Biochemist: Which surface of the target does this minibinder cover? The target is a response regulator receiver protein from Planctomycetota, and the binder has 66 residues.

Target sequence: MASDSDSAMNDSDVISQASGSDDSSPSTGMVVFLSGDLIFASRVRAAATGAGLEFKLAGNLPEQSEHPVRFIVVDLSTRSKVVDGLMADVNQRFPDAQVIAYAPHVQVQRIRDARQHGIPTVLTRGQFNEGLTAMFEQ

Starting binder: QLYNFEVTDPKTGKTLRYTAKTKNIEVIAKELMKKFKEIFGGEPDEEDMEFLMKALEFIEYVLKNQ

Co-folded model of the target and the binder:
Amino acid sequence: MASDSDSAMNDSDVISQASGSDDSSPSTGMVVFLSGDLIFASRVRAAATGAGLEFKLAGNLPEQSEHPVRFIVVDLSTRSKVVDGLMADVNQRFPDAQVIAYAPHVQVQRIRDARQHGIPTVLTRGQFNEGLTAMFEQ
Amino acid sequence: QLYNFEVTDPKTGKTLRYTAKTKNIEVIAKELMKKFKEIFGGEPDEEDMEFLMKALEFIEYVLKNQ
């Protein structure tokens, strides 16, 4: 059994992450990422942490948050259906949040549909990836 | 060329054993998701997704530092 090497995963992987990402201050802002993409989830979390924000990965918009939600990011490839009613829910639940969606450039209909549902920023996946490091700064 | 991983979520006790035959992280992510569904019989919930994200980060770190 390889549990000895993976017991470091339980504690040392959590410990090796910057402890600032576990900041429990209720005033710390949050990035909510609506996606099923584990690779991008990790990268979005790193960008959020780099901006001093908490991070939440979810399948649907949360009903409430212990932290002020500053950004809501939607991966249209894995969560395209969430856009129906999303902006109404954001305006009611997290009115200060900036909403950003992205899709691969070839998924033209998903991009068009997100814009038609009022999402203010809709990027290609390439544009999102290029801008991600600085996306949540300020 | 074969890299064996065993990871346990400390919050739920769920354990995944995974053998990586590639360093391609996109392939590994898909295989971890498939393995999770096979072992636990369903879609990961939000806690499980955080666990899988952290497991993938660990695997990527180890593979990059070979």

Structural biologist: It covers a hydrophobic patch around target Leu38 and Ile39. Glu26 and Ala29 in the binder's first helix meet Ile39. From its second helix, Met49, Leu52, Met53 and Leu56 surround Leu38, while Glu57 forms a salt bridge with target Arg45. All structures and binding outcomes here are computed, with no measurements behind them.

Biochemist: Then that is our first template, the best design so far, on which each variant is built. Would Val7Thr+Arg17Phe+Glu26Arg loosen its grip?

Structural biologist: Yes, the predicted grip is far looser. Binder Glu26 rests against target Ile39, whereas strand residues 7 and 17 have no lasting contact. The variant has no reliable placement on the target, so I can't single out a cause.

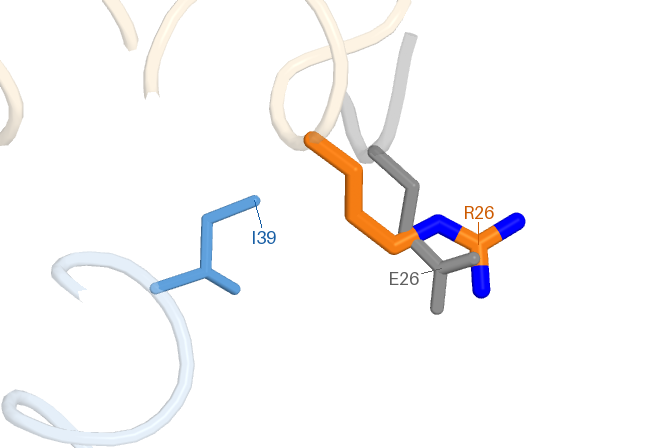
Binder Glu26Arg beside target Ile39, with the old side chain gray, the new one orange and the target blue. Here and below, any dashes link polar atoms that lie close in one sampled model; a bond that most other predictions lack is treated as absent in the text.

Biochemist: What does Val7Ile+Thr8Ile+Leu56Gln do to affinity?

Structural biologist: It lowers predicted affinity sharply, leaving no convincing complex. Of the three binder residues, only Leu56 steadily touches the target, at Leu38. Polar glutamine may suit that greasy neighbour poorly, though the two strand mutations could also contribute.

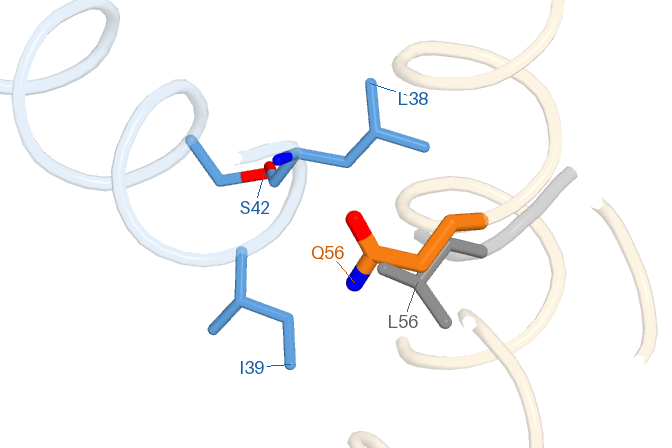
Binder Leu56Gln with target Leu38, Ile39 and Ser42.

Biochemist: Can you tell me whether Arg17Glu+Glu57Phe makes a weaker binder?

Structural biologist: Yes, it is predicted to be weaker, and its position is uncertain. Binder Arg17 has no stable target partner, but Glu57 pairs with target Arg45. Phenylalanine cannot form that salt bridge, which plausibly explains the decline.

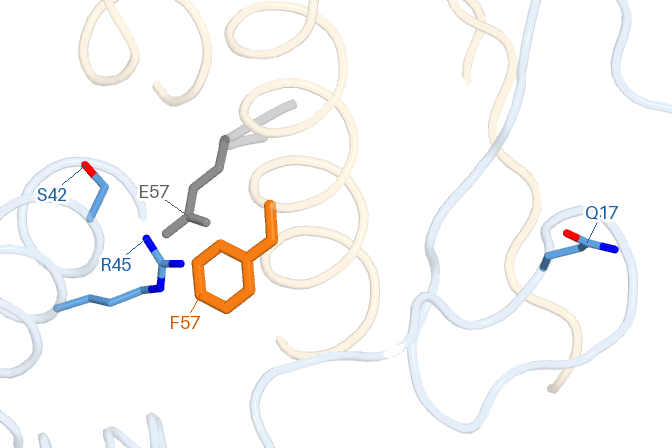
Binder Glu57Phe with target Gln17, Ser42 and Arg45.

Biochemist: Does Asn4Glu+Glu46Asp+Glu47Asp enhance binding?

Structural biologist: Yes, modelled binding improves greatly, and this becomes the template. In the second helix, Glu46 only grazes target Gly59. Asp46, one carbon shorter, hydrogen-bonds to that residue's backbone and sits against target Ala58, and the binder shifts. Positions 4 and 47 make no steady contact before or after, so Asp46 is the likeliest contributor, although the three mutations arrive together.

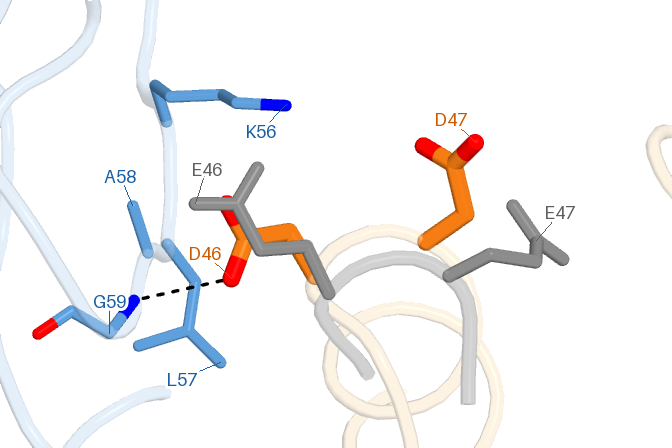
Binder Glu46Asp+Glu47Asp with target Leu57, Ala58 and Gly59.

Biochemist: If I skip Asp46Pro+Met53Phe+Lys54His, am I missing a better binder?

Structural biologist: No, expected binding falls steeply. Pro46 touches target Gly59 without the hydrogen bond, and His54 loses the lysine's contact with target Ala18. Flexible Met53 lies among target Ala41, Ser42, Arg45, Phe55 and Leu57, while the rigid phenylalanine trades Ser42 for Leu38. The shifted binder gains a salt bridge from Glu26 to target Arg43, but loses Glu57's hydrogen bond to Ser42 and the packing of Ile25 and Leu56 against target Ile39.

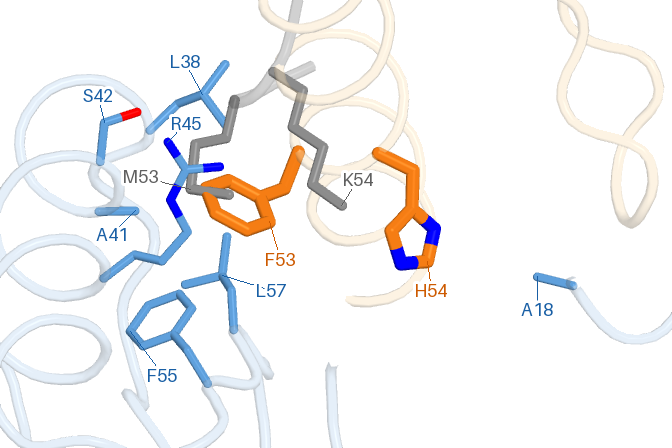
Binder Met53Phe+Lys54His with target Ala18, Leu38, Ser42, Arg45 and Phe55.

Biochemist: What's the verdict on Phe5Met+Met49Leu+Lys54Arg?

Structural biologist: Unfavourable, with weaker predicted binding. Binder Met49 covers target Gly36 and Leu38, but branched Leu49 meets target Leu57 instead. Position 54 leaves target Ala18 and brings an arginine against target Arg45, where the positive charges may repel. Strand position 5 stays out of steady contact.

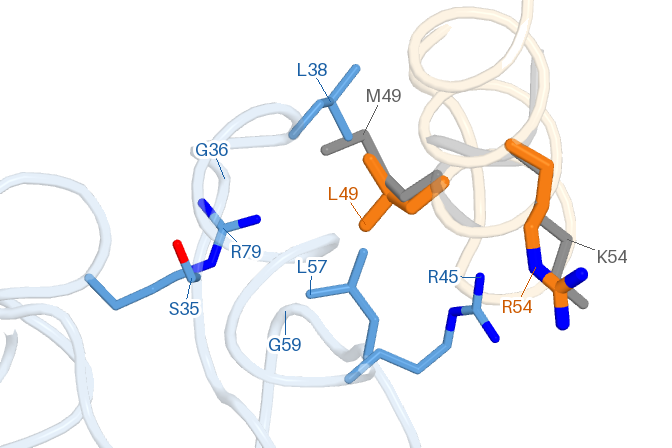
Binder Met49Leu+Lys54Arg with target Gly36, Leu38, Arg45 and Leu57.

Biochemist: Would a Glu57Phe+Phe58Gln variant lose grip?

Structural biologist: Yes, its computed grip loosens drastically, with no dependable arrangement. In the template, Glu57 hydrogen-bonds to target Ser42 as well as pairing with Arg45, and Phe58 touches target Asp13. A phenyl ring at 57 can supply neither polar interaction, which is probably part of the cost.

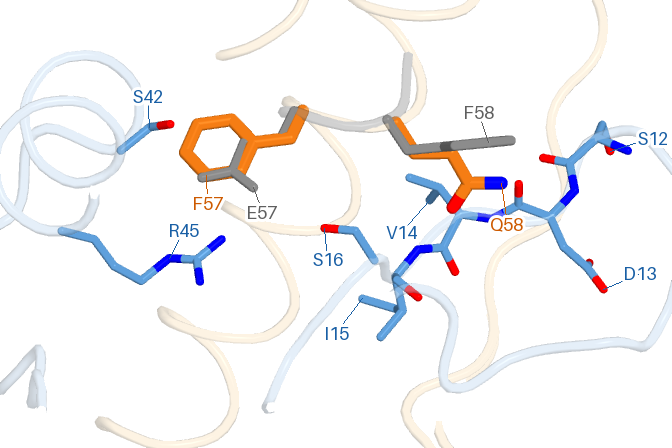
Binder Glu57Phe+Phe58Gln laid onto the template's pose, with target Asp13, Ser42 and Arg45.

Biochemist: How does Glu26Arg+Leu52Phe affect affinity?

Structural biologist: Predicted affinity drops a long way. Binder Glu26 and Leu52 lie against target Ile39 and Leu38, respectively. Larger side chains might crowd that patch, and one reverses a charge, but without a trustworthy model of the complex this remains conjecture.

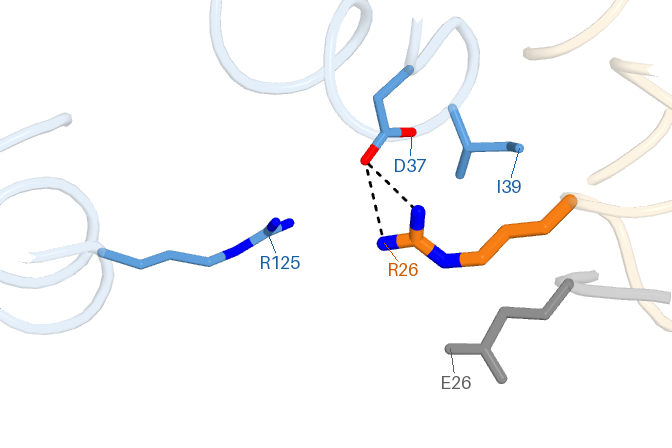
Binder Glu26Arg with target Asp37, Ile39 and Arg125.

Biochemist: I wonder whether Glu26Asp+Asp46Glu+Phe58Arg makes the binder weaker.

Structural biologist: Yes, weaker in the prediction. Restored Glu46 touches target Gly59 but lacks the backbone hydrogen bond, suggesting that length matters even at equal charge. Arg58 gives up the contact with target Asp13. Asp26 keeps target Ile39 and gains a salt bridge to Arg43, yet the shift separates binder Ile25 and Leu56 from Ile39 and breaks Glu57's hydrogen bond to target Ser42.

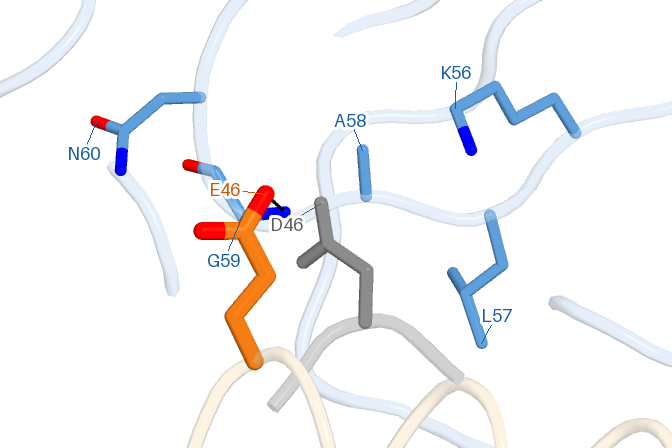
Binder Asp46Glu with target Ala58, Gly59 and Asn60.

Biochemist: Does Glu4Pro+Val7Leu+Met49Leu improve binding?

Structural biologist: No, it reduces modelled binding. Leu49 again exchanges target Gly36 and Leu38 for Leu57. Leu7 loses valine's contact with target Asp13, binder Ile25 comes off target Ile39, and position 4 remains unengaged. Both Leu49 variants decline, hinting that methionine's reach is useful, though neither isolates it.

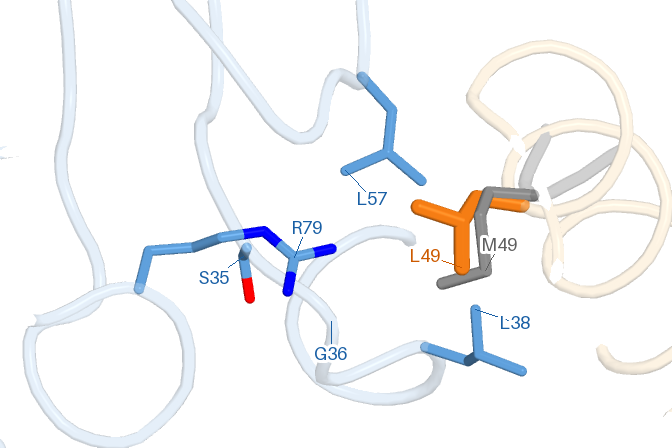
Binder Met49Leu with target Gly36, Leu38 and Leu57.

Biochemist: If I skip Met33Glu+Ile39Thr, am I missing a better binder?

Structural biologist: Yes, keep it. It is predicted to bind better and becomes the template. Both mutations lie in the first helix. Met33 brushes target Leu38, Glu33 brushes target Gly36, and the binder's own residue 39 has no steady contact either way. The binder shifts, but these contacts don't explain the gain.

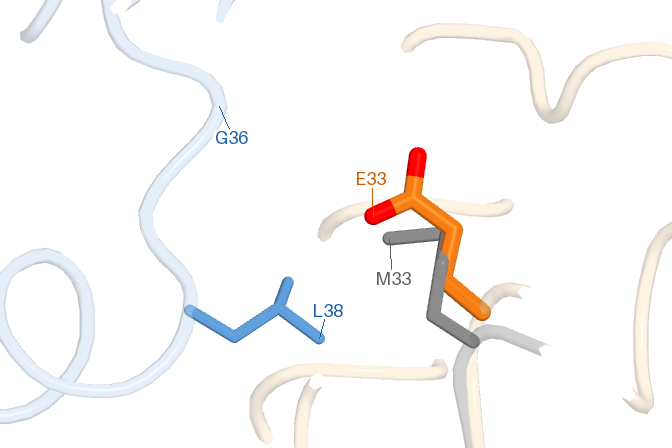
Binder Met33Glu with target Gly36 and Leu38.

Biochemist: What's your verdict on Tyr3Gln+Asp46Leu+Met49Asn?

Structural biologist: Very unfavourable, with much weaker computed binding and a different docking arrangement. Leu46 loses the hydrogen bond to target Gly59 and just reaches Asn60. Polar Asn49 abandons target Gly36 and Leu38, only skimming Leu57, Ala58 and Gly59. Binder position 3 has no regular partner in either design, so the helix mutations are the likelier causes.

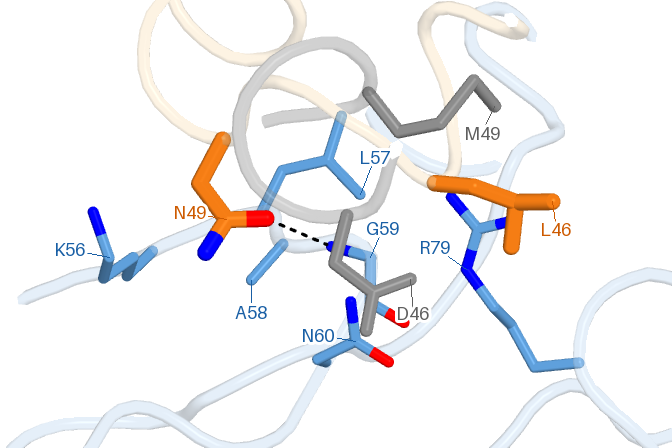
Binder Asp46Leu+Met49Asn with target Leu57 through Asn60, the template laid onto the new pose.

Biochemist: Would Lys11Glu+Asp46Asn+Glu57Gly loosen the binder's hold?

Structural biologist: Yes, the expected hold is far weaker, and no credible placement emerges. Binder Lys11 sits in a loop without steady target contact. Asn46 removes the charge facing target Gly59, while Gly57 removes the side chain that engages target Ser42 and Arg45. Glycine may also destabilize the helix.

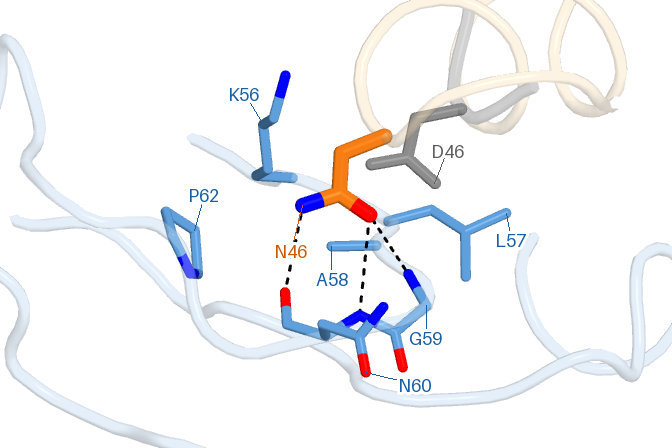
Binder Asp46Asn with target Ala58, Gly59 and Asn60.

Biochemist: What does Leu2Tyr+Leu56Val+Phe58Leu do to affinity?

Structural biologist: Nothing meaningful. Predicted affinity holds steady, and the template stays. Binder Leu56 touches target Leu38 and Ile39, whereas the smaller valine keeps only Leu38. Glu57 also loses its hydrogen bond to target Ser42, so that bond seems dispensable here. Positions 2 and 58 have no steady contact in this template or the variant.

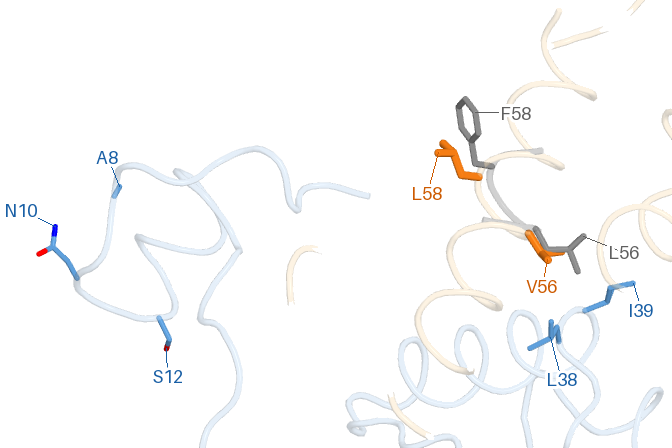
Binder Leu56Val+Phe58Leu with target Ala8, Asn10, Ser12, Leu38 and Ile39.

Biochemist: Could you tell me if Glu4Asn+Phe58Thr gives a weaker binder?

Structural biologist: Not weaker, just about equivalent in the prediction, so the template is unchanged. Asn4 removes a negative charge near target Asp6, and position 58 still has no lasting partner. Any repulsion relieved appears minor, and the result suggests Glu4 contributes little to the earlier gain.

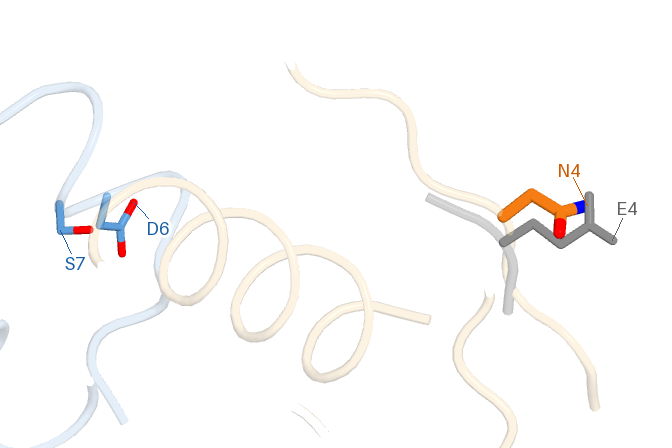
Binder Glu4Asn with target Asp6 and Ser7.

Biochemist: Does Glu4Tyr+Asp46Val+Met53Glu enhance binding?

Structural biologist: No, predicted binding is greatly reduced, and the binder docks differently. Met53 nestles among target Ala41, Ser42, Arg45 and Phe55, but Glu53 merely grazes target Leu57, perhaps because burying a charge is costly. Val46 touches target Gly59 and Arg79 without the backbone hydrogen bond. Tyr4 removes the charge near target Asp6 and finds no steady partner.

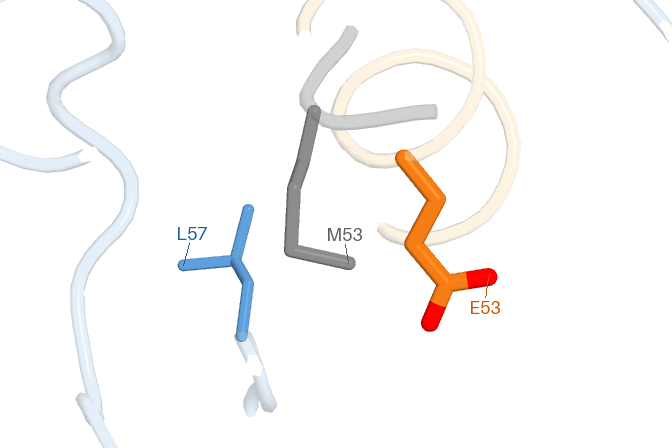
Binder Met53Glu with target Leu57, the template laid onto the new pose.

Biochemist: Which design comes out best overall?

Structural biologist: The one carrying Asn4Glu+Met33Glu+Ile39Thr+Glu46Asp+Glu47Asp. It is predicted to bind far better than the starting design, and its interface is modelled with confidence.

Final binder: QLYEFEVTDPKTGKTLRYTAKTKNIEVIAKELEKKFKETFGGEPDDDDMEFLMKALEFIEYVLKNQ

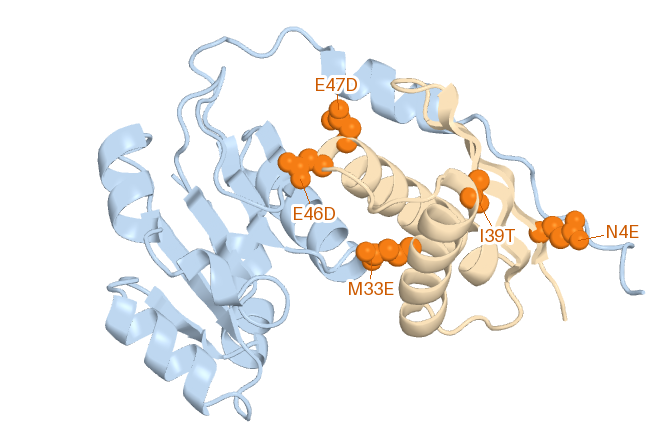
The whole final complex, with the target pale blue, the binder pale orange and side chains that differ from the start as orange spheres.

Biochemist: So what does this target want from a binder?

Structural biologist: The predictions favour a hydrophobic centre flanked by acidic side chains. Binder Met49, Leu52 and Leu56 cover target Leu38, while binder Ile25, Glu26, Ala29 and Leu56 enclose target Ile39. Flexible methionines appear to suit positions 49 and 53, the latter reaching target Ala41 and Phe55. At one end of the second helix, a short aspartate at 46 hydrogen-bonds to the backbone of target Gly59, and nearby Glu50 does the same with target Leu57. Further along, Glu57 pairs with target Arg45.

Valine at binder position 56 seems tolerated, as do some substitutions at 4 and 58. Because mutations come in groups, the warnings are inferences: the predictions argue against replacing Asp46 or Glu57, putting polar residues at 49, 53 or 56, using leucine at 49 or phenylalanine at 52 or 53, and placing arginine at 26 or 54.